# Side-chain substitutions in a minibinder against HARBI1

The target is the putative nuclease HARBI1 from Dacini.

Target sequence: MDTIALNLSDSDSENENCVKIRRERRNLRNSSKDILEMDDFNFIKNFRVNKRAFTYILREYENVCGNDKRQGSLSPKLKLAACLRFFATGNYQHCIGKDFNINVAQSTFCGILEEVLNCLEYRLCSRWISNYMTDSEELESKTFFFVKSKIPGVTMAVDGTHIKIMAPKGDKHLYYNRKGFSSLNVMIVCDHKMQIRYVCAKYPGSSHDSHIWDLSDMKSISATNYRRGNANLILGDKGYPLQPWLITPFREPITCLRKRRFNTRHAKGRIIVEKTIGLLKSVFRCLCSERGLHYEPFKAARIVNFCCALHNIRLNFNSNETFNEPYLDTTENEYSIDDDNDLDDMPADEASRIRDSLLD

Starting binder sequence: LKLKKKGLRKFKKFLKKMRKGDRKFRRDHPGPSKKQFDKYYKKVRKANKDFVKDMLPDGDEFLAQERRRLARLQ

Predicted structure:
């Protein structure tokens, strides 16, 4: 079967039988049971989000997608459902039970995926992935990390993860990682609730974690907050640079018992980001398929970004509480971001003194 | 795990005190010497250590919760 959606024949010109046939084909595709009639357990099993979250995402999609009036085109609901099944399983040809038989060629699914990403990636990522914390959120996160690690002032943890891809021809050396496969090295920052607060998925698998951090907006934001006296601490493993706002373990060899105990406490605090990455990949198995993502690196990065937004959406809609939408209130509080970045190159000596001040 | 309400108030006050102290140090010493850094962060370490001892006197309960958590991860 070559394509489902697009018969671009001159159907508008004449033949009532041709128009009728195309309408009947569209009706048959659309005559599948409404996926929202599926029971709640199976809906989450297939789409990884509950029905409320799906309806929210669908509304956001419908608000920005064009009207596709071509006969035989899939509805926005079915296009979104197909993408969510791909994110969940890594396969675009999976049947969704016997009532949902969207069997499309790879080229047709690639078009659907491209449309959904174009409409939703930026929109959902900008709304659902934010490094900003309210005072209440900061206190909650600092409390969590203090209870877990005895380290005061920590709000987030950072780690990298490799997402397997098919490297482009001629660029395989850029993407080949130390584990022996081609990947993106994705940096993820999370909080105490396993919310993803920052993601950077644009770097090839040969990139060092420290390099990705140093080029990230997360470094610049952290440095600015530090200069303002509002610094919060981020826990990173030894692959990250020690900075006044990025606290890493002491390097081996360690002869000091207090430093060894600190490394143990630090590891306890970092468990949350390991669990966040594990949950992300276990829920959205397109990110951990054995074949990897068969897309160009840029599109693979967009898929990662979108899955991170879905991760946050899923977590917020799975609670019994109605999600309070992020502040979109235009009331600017006080300051723009016009400060100089004089502290971007903070001396390692200050960072070491800050880390030493956390020893018990 | 959460701190009890009284413990949360103490923790909030501690965090505010440390932030205020950090802002004062940076205001008073915009280009601090090594000695000024060492003296200040020695005080910070003492404050952190004293607060940890004050806030978590039941190390056994904390350790028991961590043992259960680690068991689930294995």
């Amino acid at each position: 079967m070559d394509t489902i959606a697009l018969n671009l024949s001159d159907s508008d010109s004449e033949n009532e039988n041709c128009v009728k046939i195309r309408r009947e084909r569209r009706n048959l595709r659309n005559s599948s049971k409404d996926i929202l009639e599926m029971d709640d357990f199976n809906f989450i099993k297939n789409f990884r989000v509950n029905k409320r979250a799906f309806t929210y995402i669908l509304r956001e999609y419908e608000n920005v997608c064009g009207n596709d009036k071509r006969q035989g085109s899939l509805s926005p609901k079915l296009k979104l459902a197909a993408c969510l099944r791909f994110f969940a399983t890594g396969n675009y040809q999976h049947c969704i039970g016997k009532d949902f038989n969207i069997n499309v060629a790879q080229s047709t699914f690639c078009g659907i995926l491209e449309e959904v990403l174009n409409c939703l990636e930026y929109r959902l990522c900008s709304r659902w992935i934010s490094n900003y914390m309210t005072d209440s959120e900061e206190l909650e996160s600092k409390t969590f990390f203090f209870v877990k690690s005895k380290i005061p002032g920590v709000t987030m943890a950072v780690d990298g993860t490799h997402i397997k891809i098919m490297a482009p021809k001629g660029d395989k050396h850029l993407y080949y990682n130390r584990k022996g496969f081609s990947s993106l090295n994705v940096m993820i920052v999370c909080d105490h609730k396993m919310q993803i607060r920052y993601v950077c998925a644009k770097y090839p698998g040969s990139s060092h974690d420290s390099h990705i951090w140093d080029l990230s907006d997360m470094k610049s934001i952290s440095a600015t907050n530090y200069r303002r006296g509002n610094a919060n601490l981020i826990l990173g493993d030894k692959g990250y640079p020690l900075q006044p706002w990025l606290i890493t373990p002491f390097r081996e060899p360690i002869t000091c018992l207090r430093k060894r105990r600190f490394n143990t406490r630090h590891a306890k605090g970092r468990i949350i980001v390991e669990k966040t990455i594990g949950l992300l990949k276990s829920v959205f198995r397109c990110l951990c398929s054995e074949r990897g993502l068969h897309y160009e690196p840029f599109k693979a990065a967009r898929i990662v970004n979108f899955c991170c937004a879905l991760h946050n959406i899923r977590l917020n809609f799975n609670s019994n509480e109605t999600f309070n939408e992020p502040y979109l209130d235009t009331t600017e509080n006080e300051y723009s971001i016009d400060d100089d970045n004089d502290l971007d190159d903070m001396p390692a000596d200050e960072a070491s003194r800050i880390r030493d001040s956390l020893l018990d | 795990l959460k701190l009890k309400k009284k413990g949360l108030r103490k923790f909030k006050k501690f965090l505010k005190k440390m932030r205020k102290g950090d802002r004062k140090f940076r205001r008073d010493h915009p280009g601090p010497s090594k000695k000024q850094f060492d003296k200040y962060y020695k005080k910070v370490r003492k404050a952190n250590k004293d607060f940890v001892k004050d806030m978590l006197p039941d190390g056994d309960e904390f350790l028991a919760q961590e043992r259960r958590r680690l068991a689930r991860l294995q």

Every structure and binding outcome described here is computed rather than measured.

## The surface around target E350 and R353

The first mutant, R to F at binder position 26, is predicted to bind worse and is dropped. In helix 1 of the binder, R26 lies against target Y226, hydrogen-bonds to it and forms a salt bridge with target E350. Phenylalanine can make neither polar bond, and its rigid ring may fit poorly here. The mutant cannot be placed reliably on the target, so the cause remains uncertain.

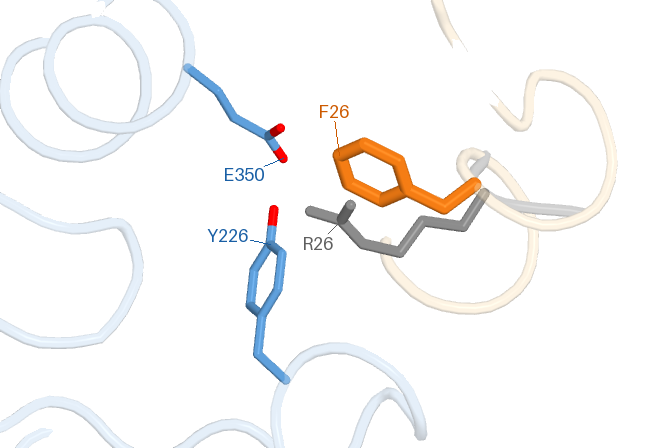
R to F at position 26 is overlaid on the earlier pose, with the old side chain gray, the new one orange and target Y226 and E350 blue. Dashes in these pictures mark polar contacts in a single prediction; a bond that most other predictions lack is treated as absent in the text.

With K to I at position 34 and E to A at position 66 installed, the design is predicted to be an inferior binder. Both positions lie in helix 2, where K34 sits near the like charge of target R353 and E66 grazes target K148. Removing a repulsion might be expected to help, so these contacts do not explain the loss. The new pose is uncertain, and neither substitution can be blamed alone.

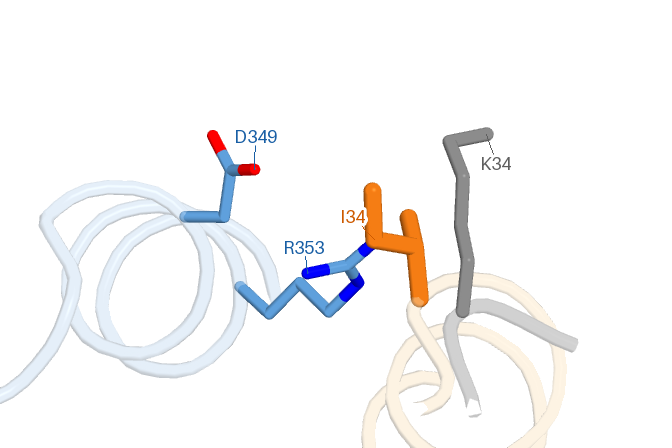
K to I at position 34 is overlaid on the earlier pose beside target D349 and R353.

With Y to V at position 41 and L to V at position 73, the binder is expected to bind less tightly. In helix 2, Y41 rests against target R353 and I354, while L73 has no lasting contact. The short valine probably cannot fill the space of the tyrosine ring, but a paired change with no dependable pose cannot establish this. The starting sequence remains the working design.

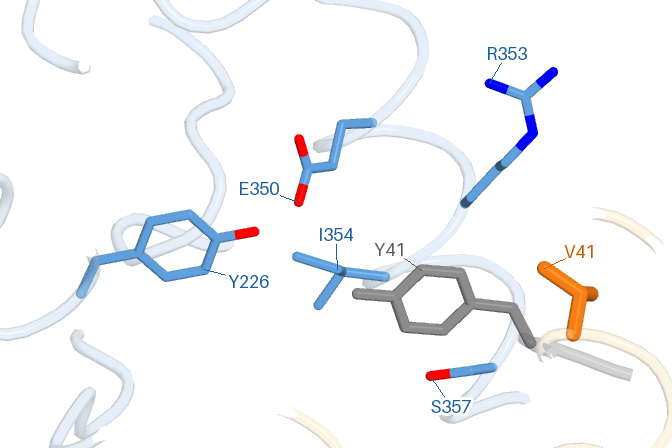
Y to V at position 41 is overlaid on the earlier pose near target E350, R353 and I354.

## The binding face of helix 2

Modelling of G to V at position 59 places it far above the working design. Glycine makes no steady contact, whereas valine nestles against target F146 and V147. Binder V52 and L56 also gain contact with target K150. Valine likely fills a hydrophobic gap, and replacing a flexible glycine may steady the helix. The substitution is carried forward.

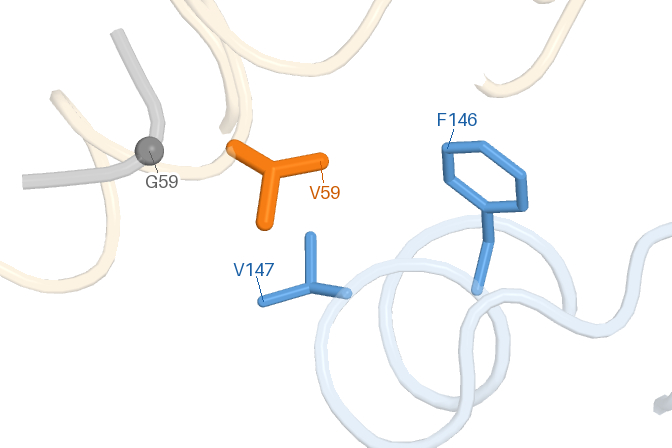
G to V at position 59 is shown beside target F146 and V147, with the old binder overlaid on the new pose.

The mutant with L to D at position 56, modelled in complex with the target, is seemingly a stronger binder. Leucine merely leans on target K150, whereas aspartate forms a salt bridge with it. A complementary charge appears to suit this lysine better than a hydrocarbon does, and D56 joins the working design.

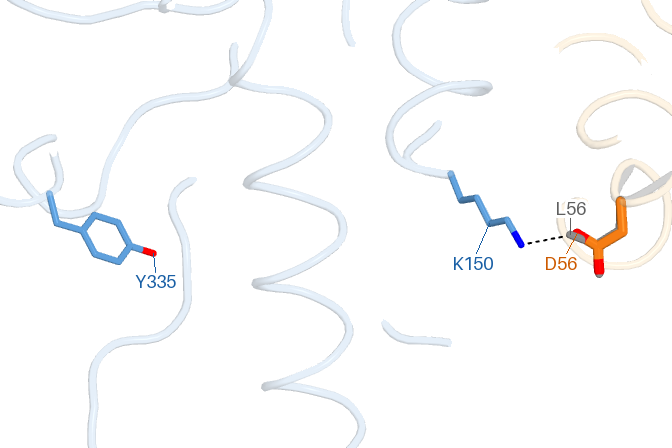
L to D at position 56 is shown with target K150 and Y335.

Versus the working design, L to F at position 63 is predicted to bind about equally well. Either side chain touches target V147, but in the mutant binder V59 loses its own contact with that residue. The larger ring may simply trade one hydrophobic contact for another, and L63 stays.

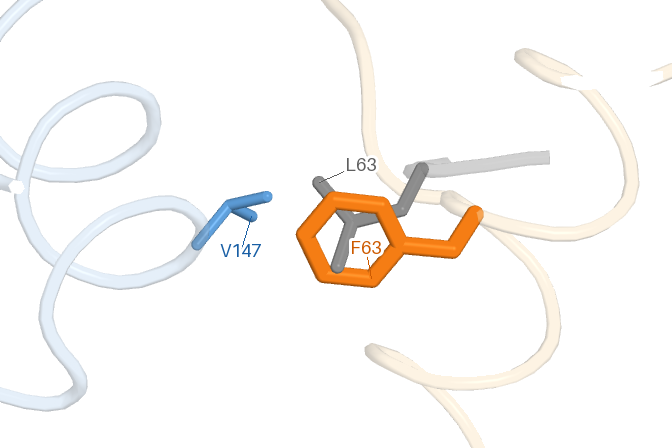
L to F at position 63 is shown beside target V147.

The mutant with F to L at position 37 and F to A at position 62 is predicted to bind better and is kept. Both smaller side chains retain their partners: target E350 and R353 for position 37, and target V147 for position 62. Binder L1 also gains contact with target V147 and K148. Less bulk may let the binder's N-terminus settle closer, although neither substitution can be credited alone.

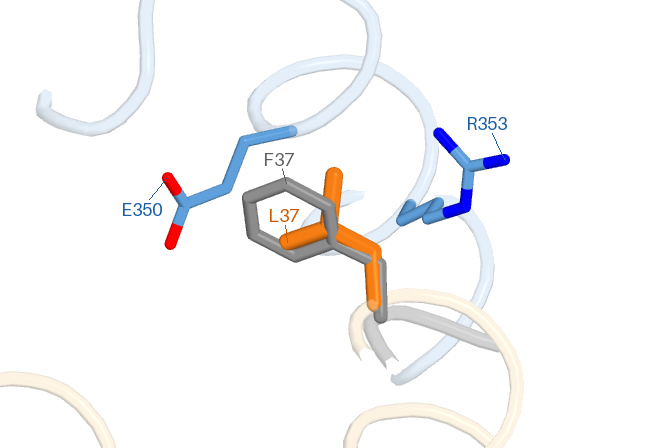
F to L at position 37 is shown with target E350 and R353.

## Helix 1 and the N-terminal loop

With L to D at position 8 installed, the design is computed to be a far inferior binder. L8, in helix 1, lies against target L139, while aspartate finds no stable partner. The pose shifts, binder R19 loses its salt bridge to target E138, and binder R23 loses its hydrogen bond to the backbone of target G229. A charge is probably poorly tolerated against this hydrophobic surface, and L8 is retained.

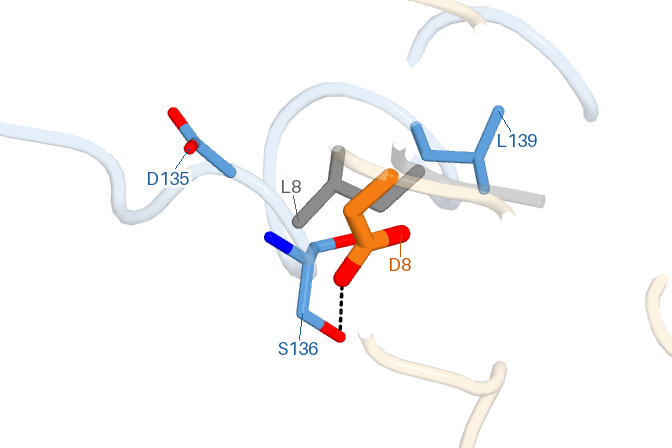
L to D at position 8 is shown near target D135, S136 and L139, with the old binder overlaid on the new pose.

With F to G at position 11, the binder is expected to bind much less tightly. The F11 ring extends from helix 1 across target K142, T143 and F146. Glycine only brushes target L139, and the binder adopts a different pose. This suggests that the ring anchors the interface, though glycine may also loosen the helix. F11 stays.

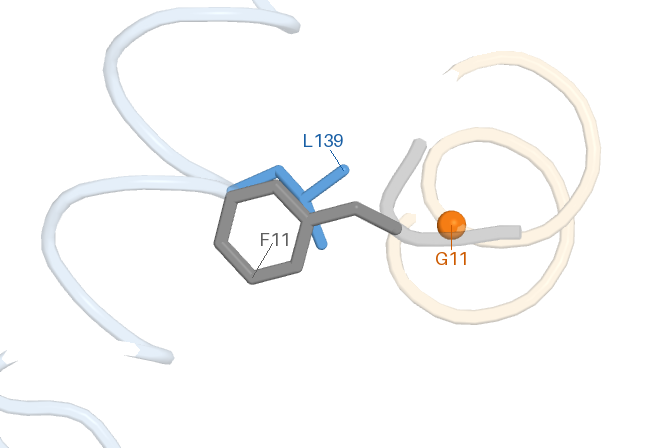
F to G at position 11 is shown near target L139, with the old binder overlaid on the new pose.

Modelling of L to M at position 1 with D to E at position 56 places the pair about level with the working design. In the N-terminal loop, methionine covers target F144, V147 and K148 just as leucine does. In helix 2, glutamate keeps the negative charge but only grazes target K150, so the charge may matter more than a well-formed salt bridge. Neither substitution is adopted.

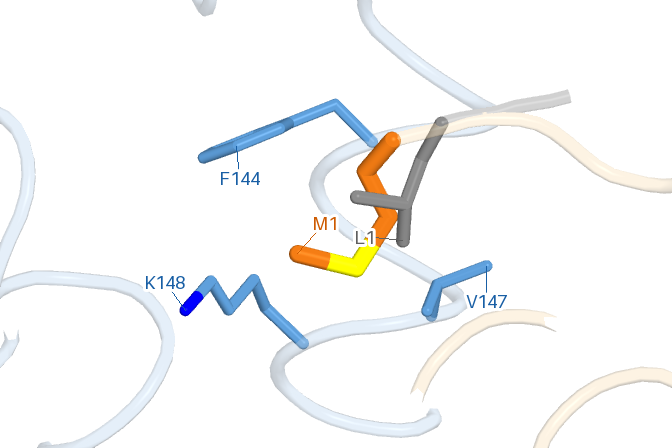
L to M at position 1 is shown with target F144, V147 and K148.

## Contacts across both helices, and the C-terminus

The mutant with L to M at position 37 and Q to R at position 74, modelled on the target, seems no different as a binder. Methionine keeps the helix 2 contacts with target E350 and R353, and the terminal position 74 has no steady partner in either form. Binder R19 loses its salt bridge with target E138, while binder K34 no longer sits near the like charge of target R353. These effects may offset each other, and the pair is set aside.

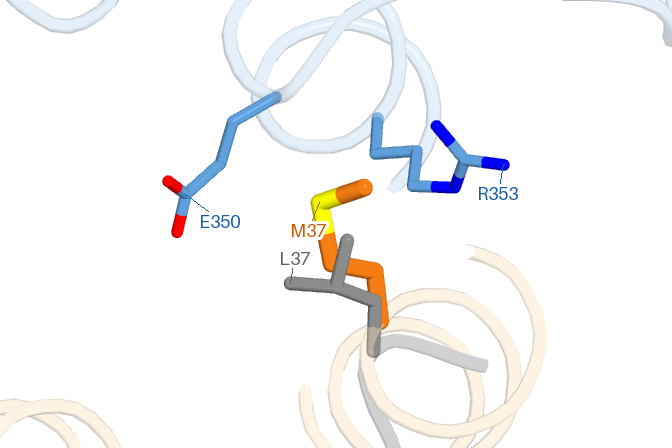
L to M at position 37 is shown with target E350 and R353.

Versus the working design, D to F at position 22 with K to D at position 34 is predicted to bind about as well. In helix 1, D22 has no lasting contact, whereas F22 reaches target Y226, G229 and A231. D34 turns the repulsion with target R353 into a salt bridge. However, binder R26 loses its polar bonds to target Y226 and E350. Gains and losses may cancel, and neither substitution is kept.

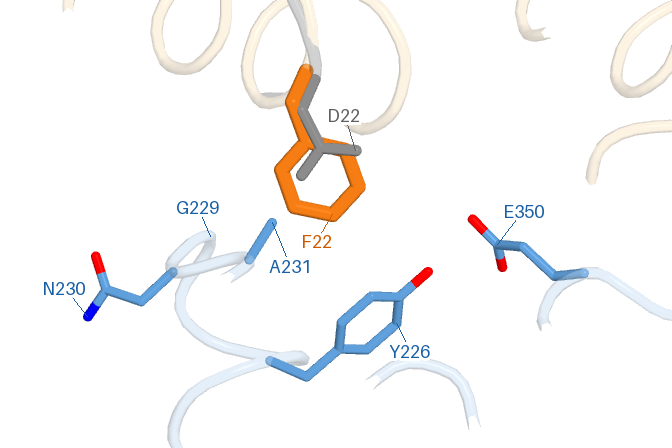
D to F at position 22 is shown near target Y226, G229 and A231.

The mutant with L to S at position 73 brings no predicted gain or loss and is not retained. Neither side chain engages the target from this end of helix 2. The salt bridge between binder R19 and target E138 disappears, for no reason evident in the contacts.

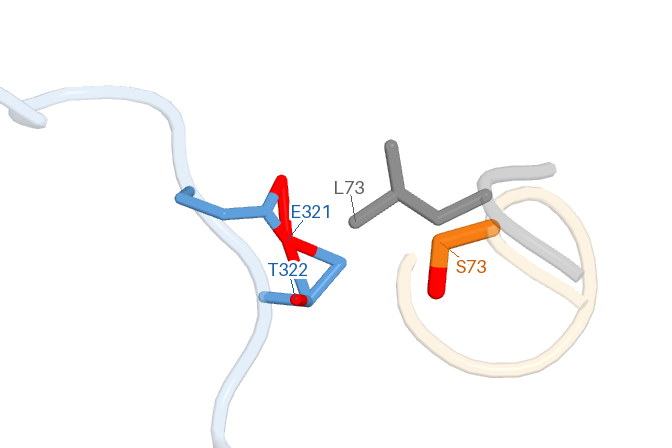
L to S at position 73 is shown with target E321 and T322.

With R to S at position 26 installed, the design is predicted to be an equivalent binder. Serine gives up all of arginine's contacts with target Y226 and E350, so these appear dispensable in the working design. The earlier loss with phenylalanine may therefore reflect its bulk, or a greater reliance on R26 in the starting design. The working design is unchanged.

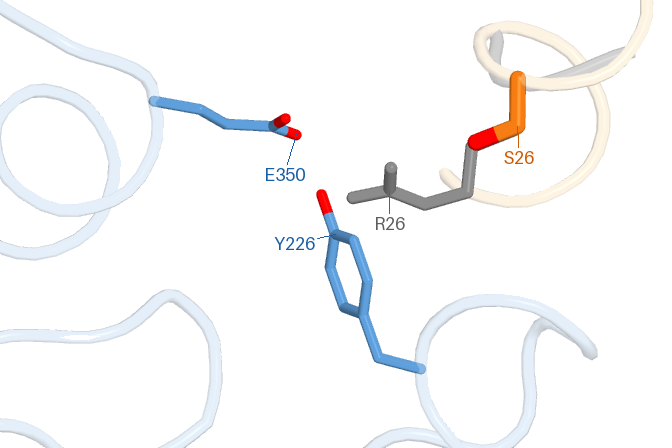
R to S at position 26 is shown with target Y226 and E350.

With F to M at position 11, the binder is expected to bind less tightly. Methionine still reaches target F146 but misses K142 and T143, and binder A62 loses contact with target V147. The penalty is smaller than with glycine, which suggests that a flexible hydrophobic chain partly replaces the broad ring. F11 is retained.

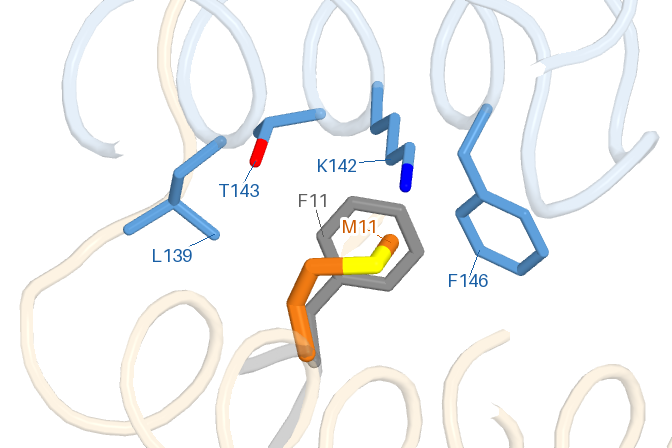
F to M at position 11 is shown near target K142, T143 and F146, with the old binder overlaid on the new pose.

## The whole interface

The best design combines G to V at position 59, L to D at position 56, F to L at position 37 and F to A at position 62. It is predicted to bind far better than the start, and its interface is modelled with confidence.

Final binder sequence: LKLKKKGLRKFKKFLKKMRKGDRKFRRDHPGPSKKQLDKYYKKVRKANKDFVKDMDPDVDEALAQERRRLARLQ

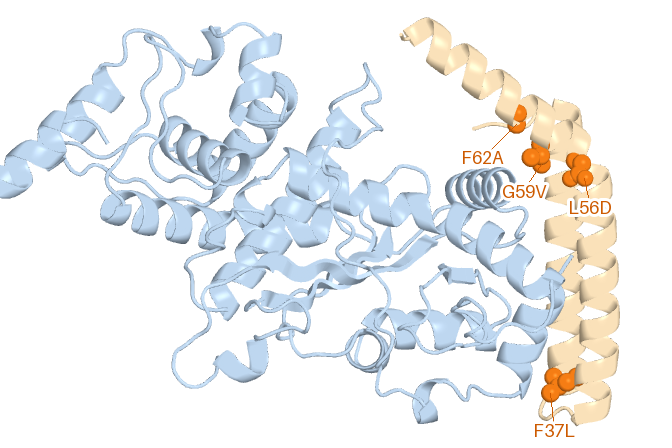
The final complex is shown with the target pale blue, the binder pale orange and the side chains that differ from the start as orange spheres.

The predictions favor hydrophobic coverage of the target helix bearing L139, F146 and V147. On the binder, this means leucine at position 8, a broad aromatic ring at 11 and valine at 59, supported by an acidic residue at 56 facing target K150. Extra bulk is not always useful: leucine at 37 and alanine at 62 are favored as a pair over two phenylalanines, and a ring at 63 adds nothing.

The predictions disfavor aspartate at binder position 8, loss of the ring at 11, glycine at 59 and phenylalanine at 26. More tentatively, they favor keeping Y41. The salt bridges of binder R19 and R26 can be lost without an evident cost, so the hydrophobic contacts deserve priority.